# A minibinder against an AB hydrolase-1 domain-containing protein from Brugia timori

A phenylalanine on a strand near the end of the target chain lay at the center of this site, between a strand and a helix of the binder. The target was an AB hydrolase-1 domain-containing protein from Brugia timori, possibly a single domain of it, and the binder was a 73-residue miniprotein. All structures and outcomes described here were computed, and none was measured in an experiment.

Target sequence: MWRSKTVRPTEGTFLAGGYEIFFRETVPPQEVIYKGTILLIHGQSFSSSTWLENSTMQVFSAAGYRCLAFDMPGCGKTGGPTVSDSKKAEIIPLAMHALELETVIFFS

Starting binder: SNYDPVQDQDGIAVVVDGSIESVNRAEKKLNKKLKEYKKLYEKSGKKDKSLEVRIELTKILLDILESIRKLLQ

Here is the predicted structure of the unmutated complex.
């Protein structure tokens, strides 16, 4: 798998729990040893863009972490109305399955 | 050389590896943090918005862990 020499965010969508979820990803630069995968969880009034705007994803990927950040339903670029906290919690394992994630570090 | 920004950032990190033990450890850490945040929030007169967000996020993480636990049964 080829990786860039710099940290450059990418974006995409996936289906989980009946939603088309928008996500952002950063990966370690080519020369940096992979240390693990971080799933960043945003708060109610925020979105995945928060983690790029405050440089958290870039800092973590420069240190060797693959970072994934989702927009919860009704937040950022994920459509639909907002959902209850229990529904948000049900979506995260489905998202991990869709992205084939087994071991993750949750960060908030 | 051994810098790890995940440990140095202002936030909470918990590891989940598909075992019930990892969920139990993560829940223990989050419950400890939740108590700390609630105590500080009460001392602020319930006016500290950043603590309010921290409490919300900690509760969401605990709900995520419960959902994962149900899948591991």
């Amino acid at each position: 798998m080829w990786r860039s020499k710099t940290v450059r965010p990418t974006e995409g969508t996936f289906l989980a729990g009946g939603y088309e979820i928008f996500f952002r990803e950063t990966v370690p630069p080519q020369e940096v040893i992979y240390k693990g995968t971080i799933l960043l969880i945003h708060g109610q009034s925020f979105s995945s863009s928060t983690w790029l705007e405050n440089s958290t994803m870039q800092v973590f990927s420069a240190a060797g972490y693959r970072c994934l950040a989702f927009d919860m339903p009704g937040c950022g670029k994920t459509g639909g109305p907002t959902v209850s906290d229990s529904k948000k919690a049900e979506i995260i394992p489905l998202a991990m399955h869709a992205l084939e994630l087994e071991t993750v570090i949750f960060f908030s | 050389s051994n810098y790890d920004p995940v440990q140095d950032q202002d936030g909470i990190a918990v590891v989940v590896d598909g075992s019930i033990e990892s969920v139990n450890r993560a829940e223990k850490k989050l419950n400890k943090k939740l108590k700390e945040y609630k105590k500080l929030y009460e001392k602020s007169g319930k006016k500290d918005k950043s603590l309010e967000v921290r409490i919300e996020l900690t509760k969401i993480l605990l709900d995520i862990l419960e959902s994962i636990r149900k899948l591991l049964q």

The binder's first strand paired with the target through backbone hydrogen bonds, joining binder Ile12, Val14 and Val16 to target Ser108, Phe106 and Val104, respectively. Its second helix covered target Ile41, Phe106 and the helix around Ala89, while its N-terminal loop rested against target Val59, Phe60, Ala63 and Tyr65. Each variant was compared with its parent, the best design up to that point.

## The paired strand and its surroundings

Asp17Asn + Arg54Met changed a binder loop residue lying against target Thr103 and a helix residue with no lasting target contact. The calculation strongly disfavored the pair. No reliable binding arrangement emerged, so contacts could not show which lost charge, if either, mattered.

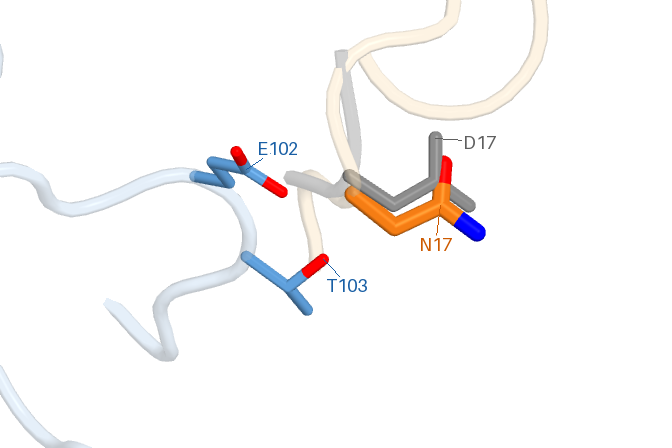
Asp17Asn overlaid on the parent's pose near target Glu102 and Thr103, with the old side chain gray, the new one orange and target residues blue. The close-ups each come from a single predicted structure, whose polar contacts are dashed; the text follows the consensus of the predictions, so the two can differ.

In Gly11Ala + Glu56Arg + Leu57Phe, the glycine had grazed target Phe107 and Ser108, the glutamate had hydrogen-bonded to the backbone of target Gln44, and the leucine had touched target Ile41, Gly43 and Ser108. This variant was predicted to be highly deleterious. Binder Ala11 reached target Phe107, and binder Arg56 bonded to target Gln44 and formed a salt bridge with Asp85, but sat near the positive Lys88. Binder Phe57 lost target Gly43, and the N-terminal loop shifted. Repulsion and disturbed packing may have outweighed the gains.

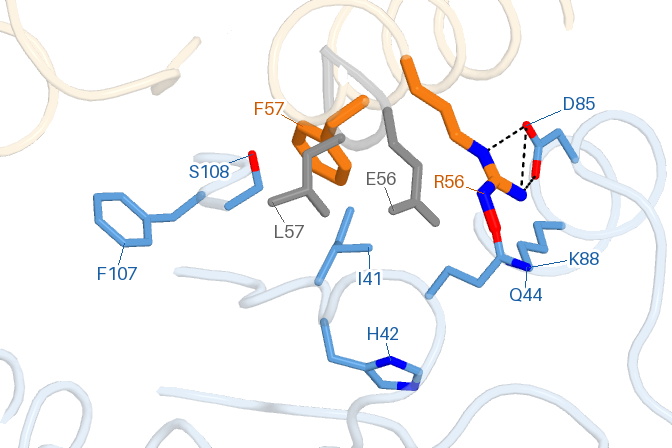
Leu57Phe and Glu56Arg with target Ile41, Gln44, Asp85, Lys88 and Ser108.

Ala13Phe + Val16Leu + Gly18His enlarged an alanine close to target residues 105 to 107, a paired valine resting on target Phe106, and a glycine near target Glu102. It was heavily disfavored by the calculation, and the binder could not be placed with confidence. Added bulk may have obstructed strand pairing, though no single replacement could be blamed.

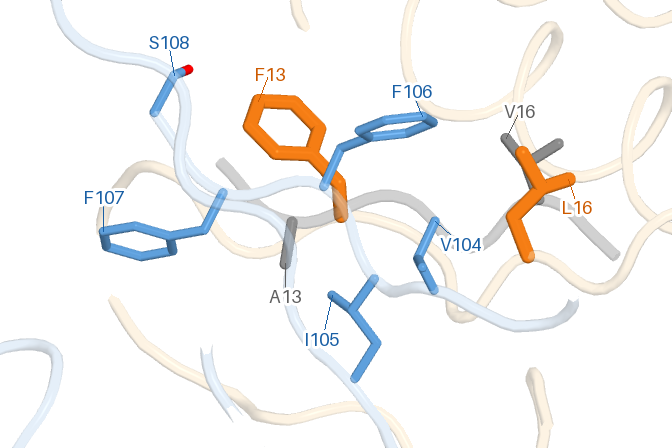
Val16Leu and Ala13Phe along the target strand from Val104 to Ser108.

Val14Ile + Asp48Ser + Ser67Asp altered the valine paired with target Phe106, a loop aspartate without a steady partner, and a serine that bonded to the backbone of target Ala89 and touched Pro93. The predicted effect was severely deleterious, with no dependable pose. Crowding at the strand or a carboxylate against the target helix were both plausible causes.

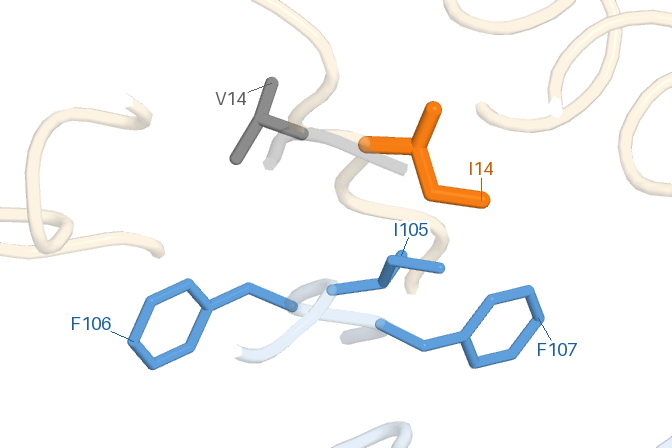
Val14Ile beside target Ile105, Phe106 and Phe107.

Gly11Val + Ala13Ile put branched side chains where small residues had only brushed the target strand around Phe107. The calculation disfavored this by a wide margin and found no convincing complex. The entry to the binder strand may have needed the room or the flexibility of the original residues.

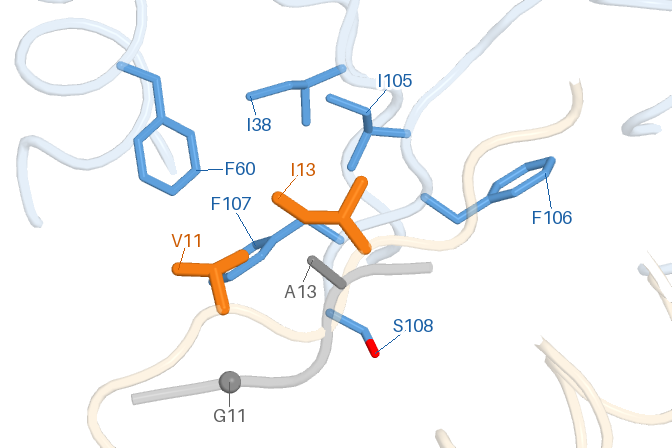
Ala13Ile and Gly11Val overlaid on the parent's pose, with target Ile38, Phe60 and Ile105 to Ser108.

Pro5Arg replaced the binder loop proline nestled against target Val59, Phe60 and Ala63. On its own it was predicted to be strongly deleterious, leaving the binder's position uncertain. A long, charged side chain probably suited this nonpolar patch less well than a compact ring that also stiffened the loop.

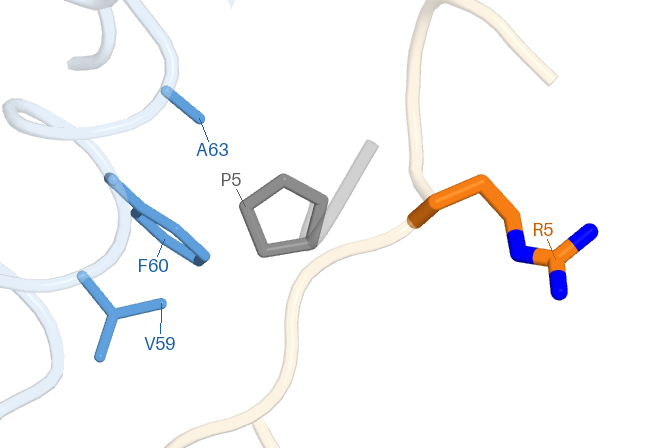
Pro5Arg overlaid on the parent's pose beside target Val59, Phe60 and Ala63.

Gly11Lys + Glu56Asp + Ile64Val changed the glycine near target Phe107, the glutamate bonded to target Gln44, and an isoleucine seated on target Ala89, Ile92 and Phe106. The variant was disfavored by the calculation. Binder Lys11 lay on target Phe107, but the aspartate lost the hydrogen bond and approached the like-charged target Asp85, and the valine exchanged target Phe106 for Pro93. The N-terminal loop also shed contacts, so the cost may have been shared.

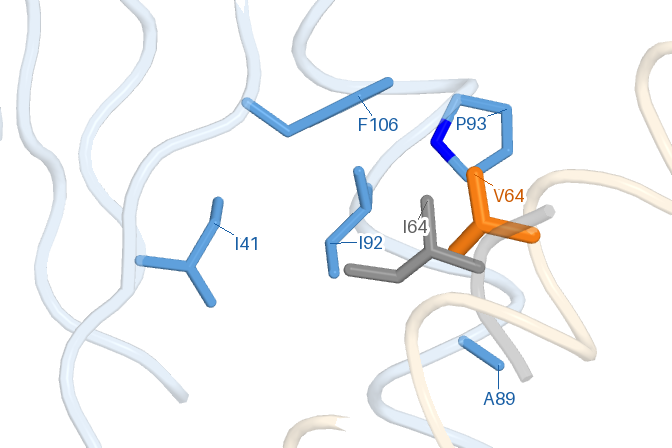
Ile64Val among target Ile41, Ala89, Ile92, Pro93 and Phe106.

Val15Glu changed a binder strand residue that had only skimmed target Thr103, Val104 and Ile105. The replacement was predicted to be beneficial, and this variant became the parent. The glutamate lay against target Thr103 and Ile105 without forming a salt bridge. Its longer side chain likely supplied packing while its charge stayed within reach of water.

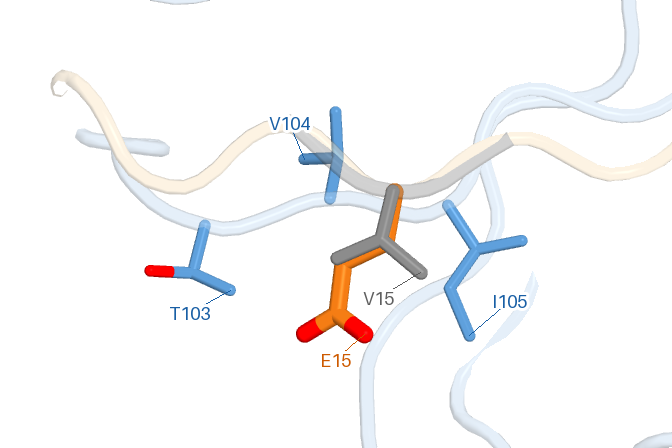
Val15Glu opposite target Thr103, Val104 and Ile105.

Ile12Val + Asp63Leu involved the strand residue paired with target Ser108 and a helix residue in marginal contact with target Asp85 and Ala89. The calculation favored the pair, and both were carried forward. The valine kept the backbone bond, while the leucine settled against target Asp85. Removing a negative charge beside that aspartate may have helped, but neither replacement was tested alone.

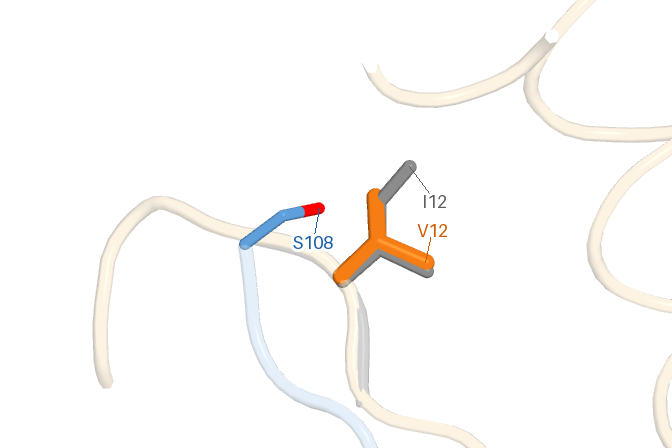
Ile12Val next to target Ser108.

Ala13Leu lengthened the binder side chain that had hardly reached target Ile105, Phe106 and Phe107. It was predicted to be deleterious. The leucine gained packing on target Ile105 and Phe107, so the contacts did not explain the result.

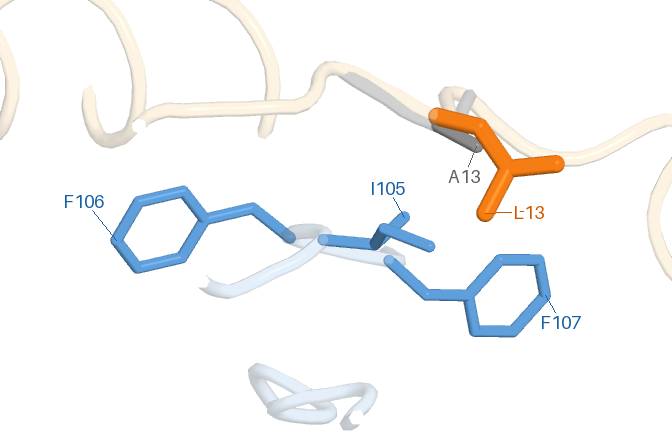
Ala13Leu with target Ile105, Phe106 and Phe107.

## The helix face over target Phe106 and Pro93

Gly18Phe + Leu61Phe + Ile68Ala changed the glycine near target Glu102, a leucine resting on target Phe106, and an isoleucine spanning target Pro93 and Phe106. This combination was strongly disfavored by the calculation. It gave no trustworthy pose from which to separate the effects.

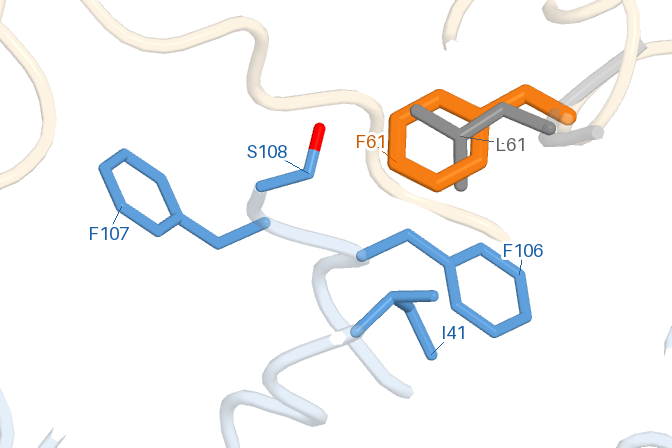
Leu61Phe with target Ile41, Phe106, Phe107 and Ser108.

Ile68Ala alone trimmed the side chain that bridged target Pro93 and Phe106. The prediction was again highly deleterious. The alanine held no steady contact, and neighboring binder Ser67 lost its packing on target Pro93. Position 68 apparently needed enough nonpolar bulk to fill the space between the target's helix and strand.

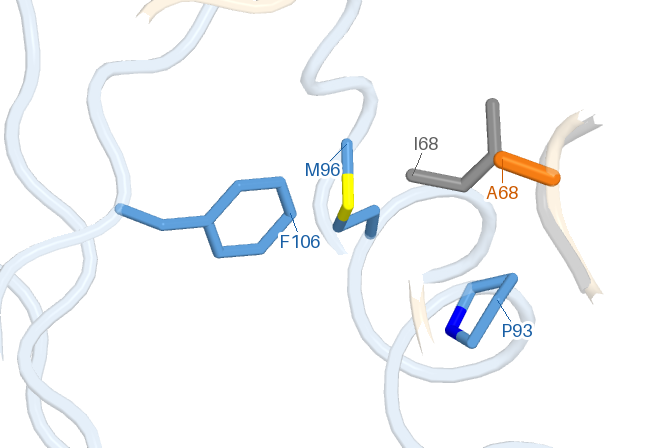
Ile68Ala near target Pro93, Met96 and Phe106.

Asp17Pro + Ile60Phe + Ile68Ala joined that truncation to replacements of the aspartate on target Thr103 and an isoleucine on target Asp85. The calculation heavily disfavored it. Binder Phe60 reached target Lys88, Ala89 and Ile92, but the alanine retained only target Pro93, the proline made little contact, and the strand's bond to target Ser108 disappeared. Since Ile68Ala had been costly alone, the outcome said little about the other replacements.

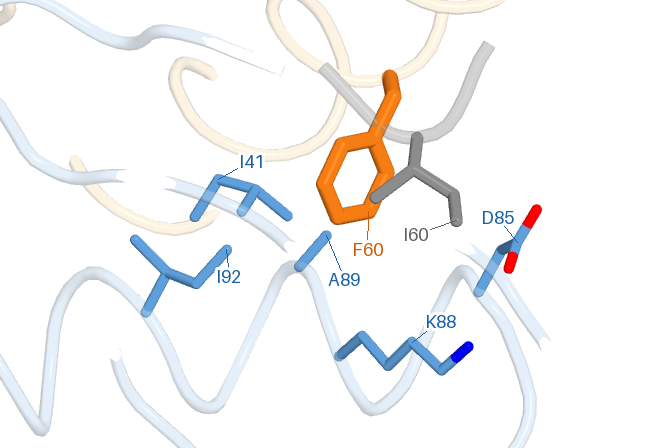
Ile60Phe among target Ile41, Asp85, Lys88, Ala89 and Ile92.

Leu61Phe by itself put an aromatic ring where the binder leucine had met target Phe106. It was predicted to be severely deleterious, even though the ring touched target Ile41, Phe106, Phe107 and Ser108. The contacts offered no direct explanation, but a rigid ring may have fitted poorly so close to the paired strands.

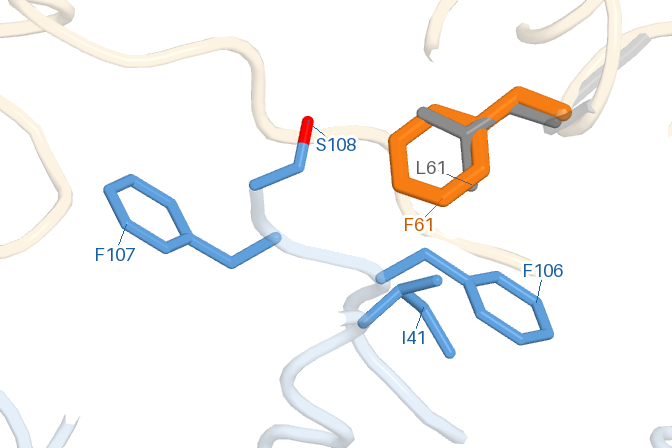
Leu61Phe beside target Ile41 and Phe106 to Ser108.

Ala13His + Leu61Glu + Leu63Val replaced the alanine near target Ile105 and the leucines on target Phe106 and Asp85. The variant was disfavored by the calculation, and by a large margin. The histidine touched target Ile105, the valine moved to target Ala89, and the glutamate met target Ile41 and hydrogen-bonded to Ser108. Binder Ser67 lost its hold on the target helix. Burying a charge at position 61 may have cost more than the new bond returned.

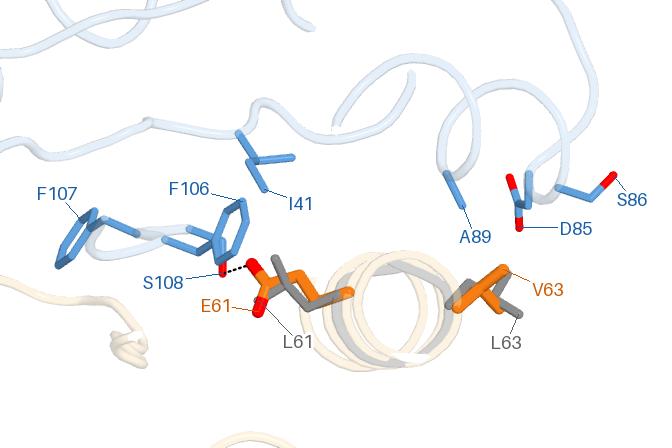
Leu61Glu and Leu63Val with target Ile41, Asp85, Ala89, Phe106 and Ser108.

Leu61Phe + Ile68Ala enlarged one binder residue on target Phe106 and shrank another. Together they were predicted to be strongly deleterious, as each had been separately. The ring contacted target Ile41, Phe106 and Ser108, but the alanine had no stable partner, and binder Ile64 and Ser67 lost target Phe106 and Pro93, respectively. Extra volume at one position evidently did not make up for a gap two turns away.

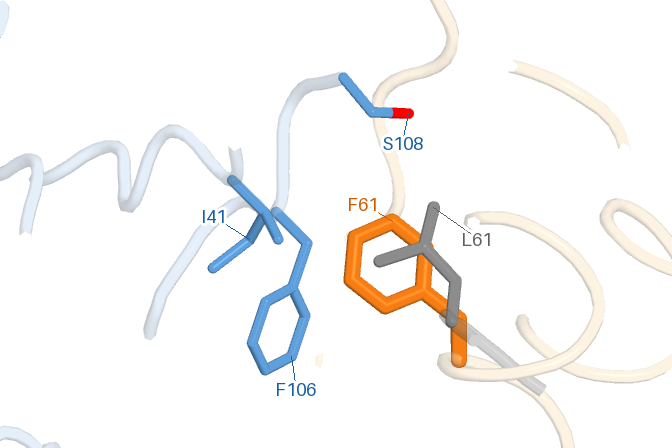
Leu61Phe with target Ile41, Phe106 and Ser108.

## The target helix from Asp85 to His97

Leu57Asp + Ile60Phe + Leu71Phe changed the leucine on target Ile41, Gly43 and Ser108, the isoleucine on target Asp85, and a leucine on target Pro93. The calculation favored this variant, which became the parent. Binder Asp57 made only faint contact, but binder Phe60 spread across target Ile41, Asp85, Lys88 and Ala89, and binder Phe71 added target His97. Broader aromatic packing may have offset what was lost at position 57 and the packing that binder Val14 and Leu61 gave up on target Phe106. The individual contributions were not isolated.

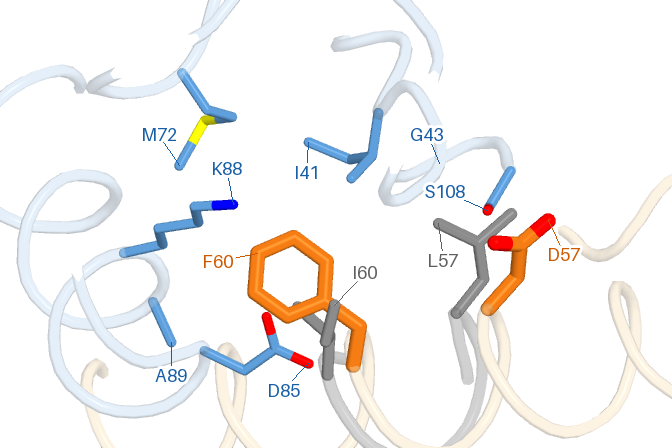
Ile60Phe and Leu57Asp with target Ile41, Gly43, Asp85, Lys88, Ala89 and Ser108.

Asp17Met + Phe60Leu + Ile64Leu replaced the aspartate on target Thr103, the new ring between target Ile41 and the target helix, and the isoleucine on target Ile41, Ala89, Ile92 and Phe106. A large deleterious effect was predicted. The methionine stayed on target Thr103, but neither leucine reached target Ile41 or Ala89, and binder Leu61 also lost target Ile41. Uncovering that nonpolar patch was a likely cause.

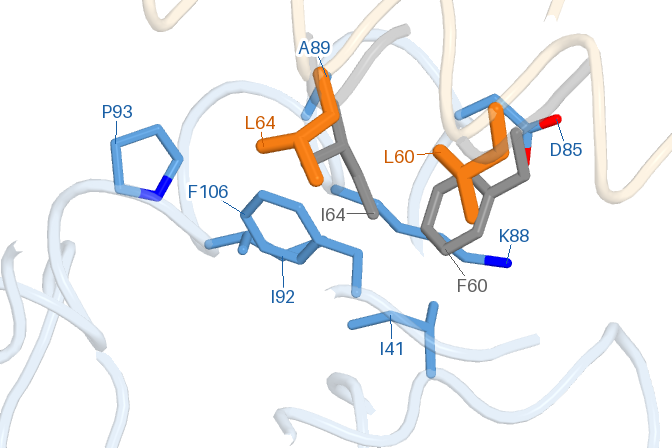
Phe60Leu and Ile64Leu among target Ile41, Asp85, Lys88, Ala89, Ile92, Pro93 and Phe106.

## The whole interface

The best design carried Ile12Val + Val15Glu + Leu57Asp + Ile60Phe + Asp63Leu + Leu71Phe. The calculation strongly favored it over the starting binder, and its interface was predicted with confidence.

Final binder: SNYDPVQDQDGVAVEVDGSIESVNRAEKKLNKKLKEYKKLYEKSGKKDKSLEVRIEDTKFLLLILESIRKFLQ

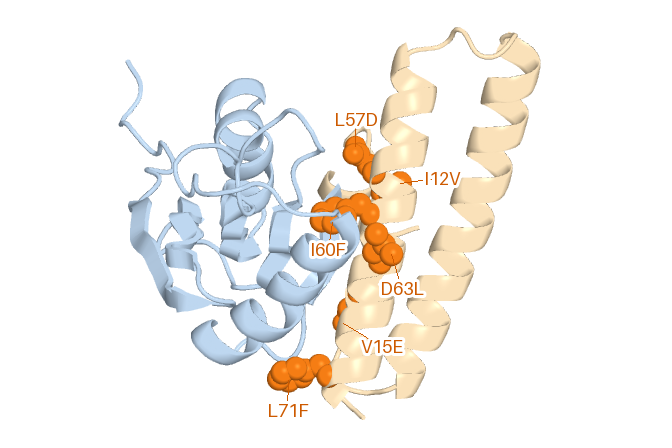
The final complex, with the target pale blue, the binder pale orange and the side chains that differ from the start as orange spheres.

The predictions favored a binder that paired its strand with target Val104 to Ser108 and covered the adjacent nonpolar surface with a helix. Valines at binder positions 12, 14 and 16 carried the pairing, with a small alanine at 13 and glutamate preferred to valine at 15. In the N-terminal loop, proline at 5 suited the patch around target Val59.

On the binder helix, the favored core was aliphatic: leucine at 61 against target Ile41, and isoleucines at 64 and 68 over target Phe106. Phenylalanines at binder positions 60 and 71 and leucine at 63 extended the packing along the target helix, although their support came only from combined replacements.

The clearest things to avoid, each predicted to be deleterious alone, were arginine at binder position 5, leucine at 13, phenylalanine at 61 and alanine at 68. Variants that replaced binder Gly11, Asp17 or Gly18, or put a charge at 61, were also disfavored, always in company with other changes. Added contacts were an unreliable guide, and the predictions appeared to favor side chains sized to the space available.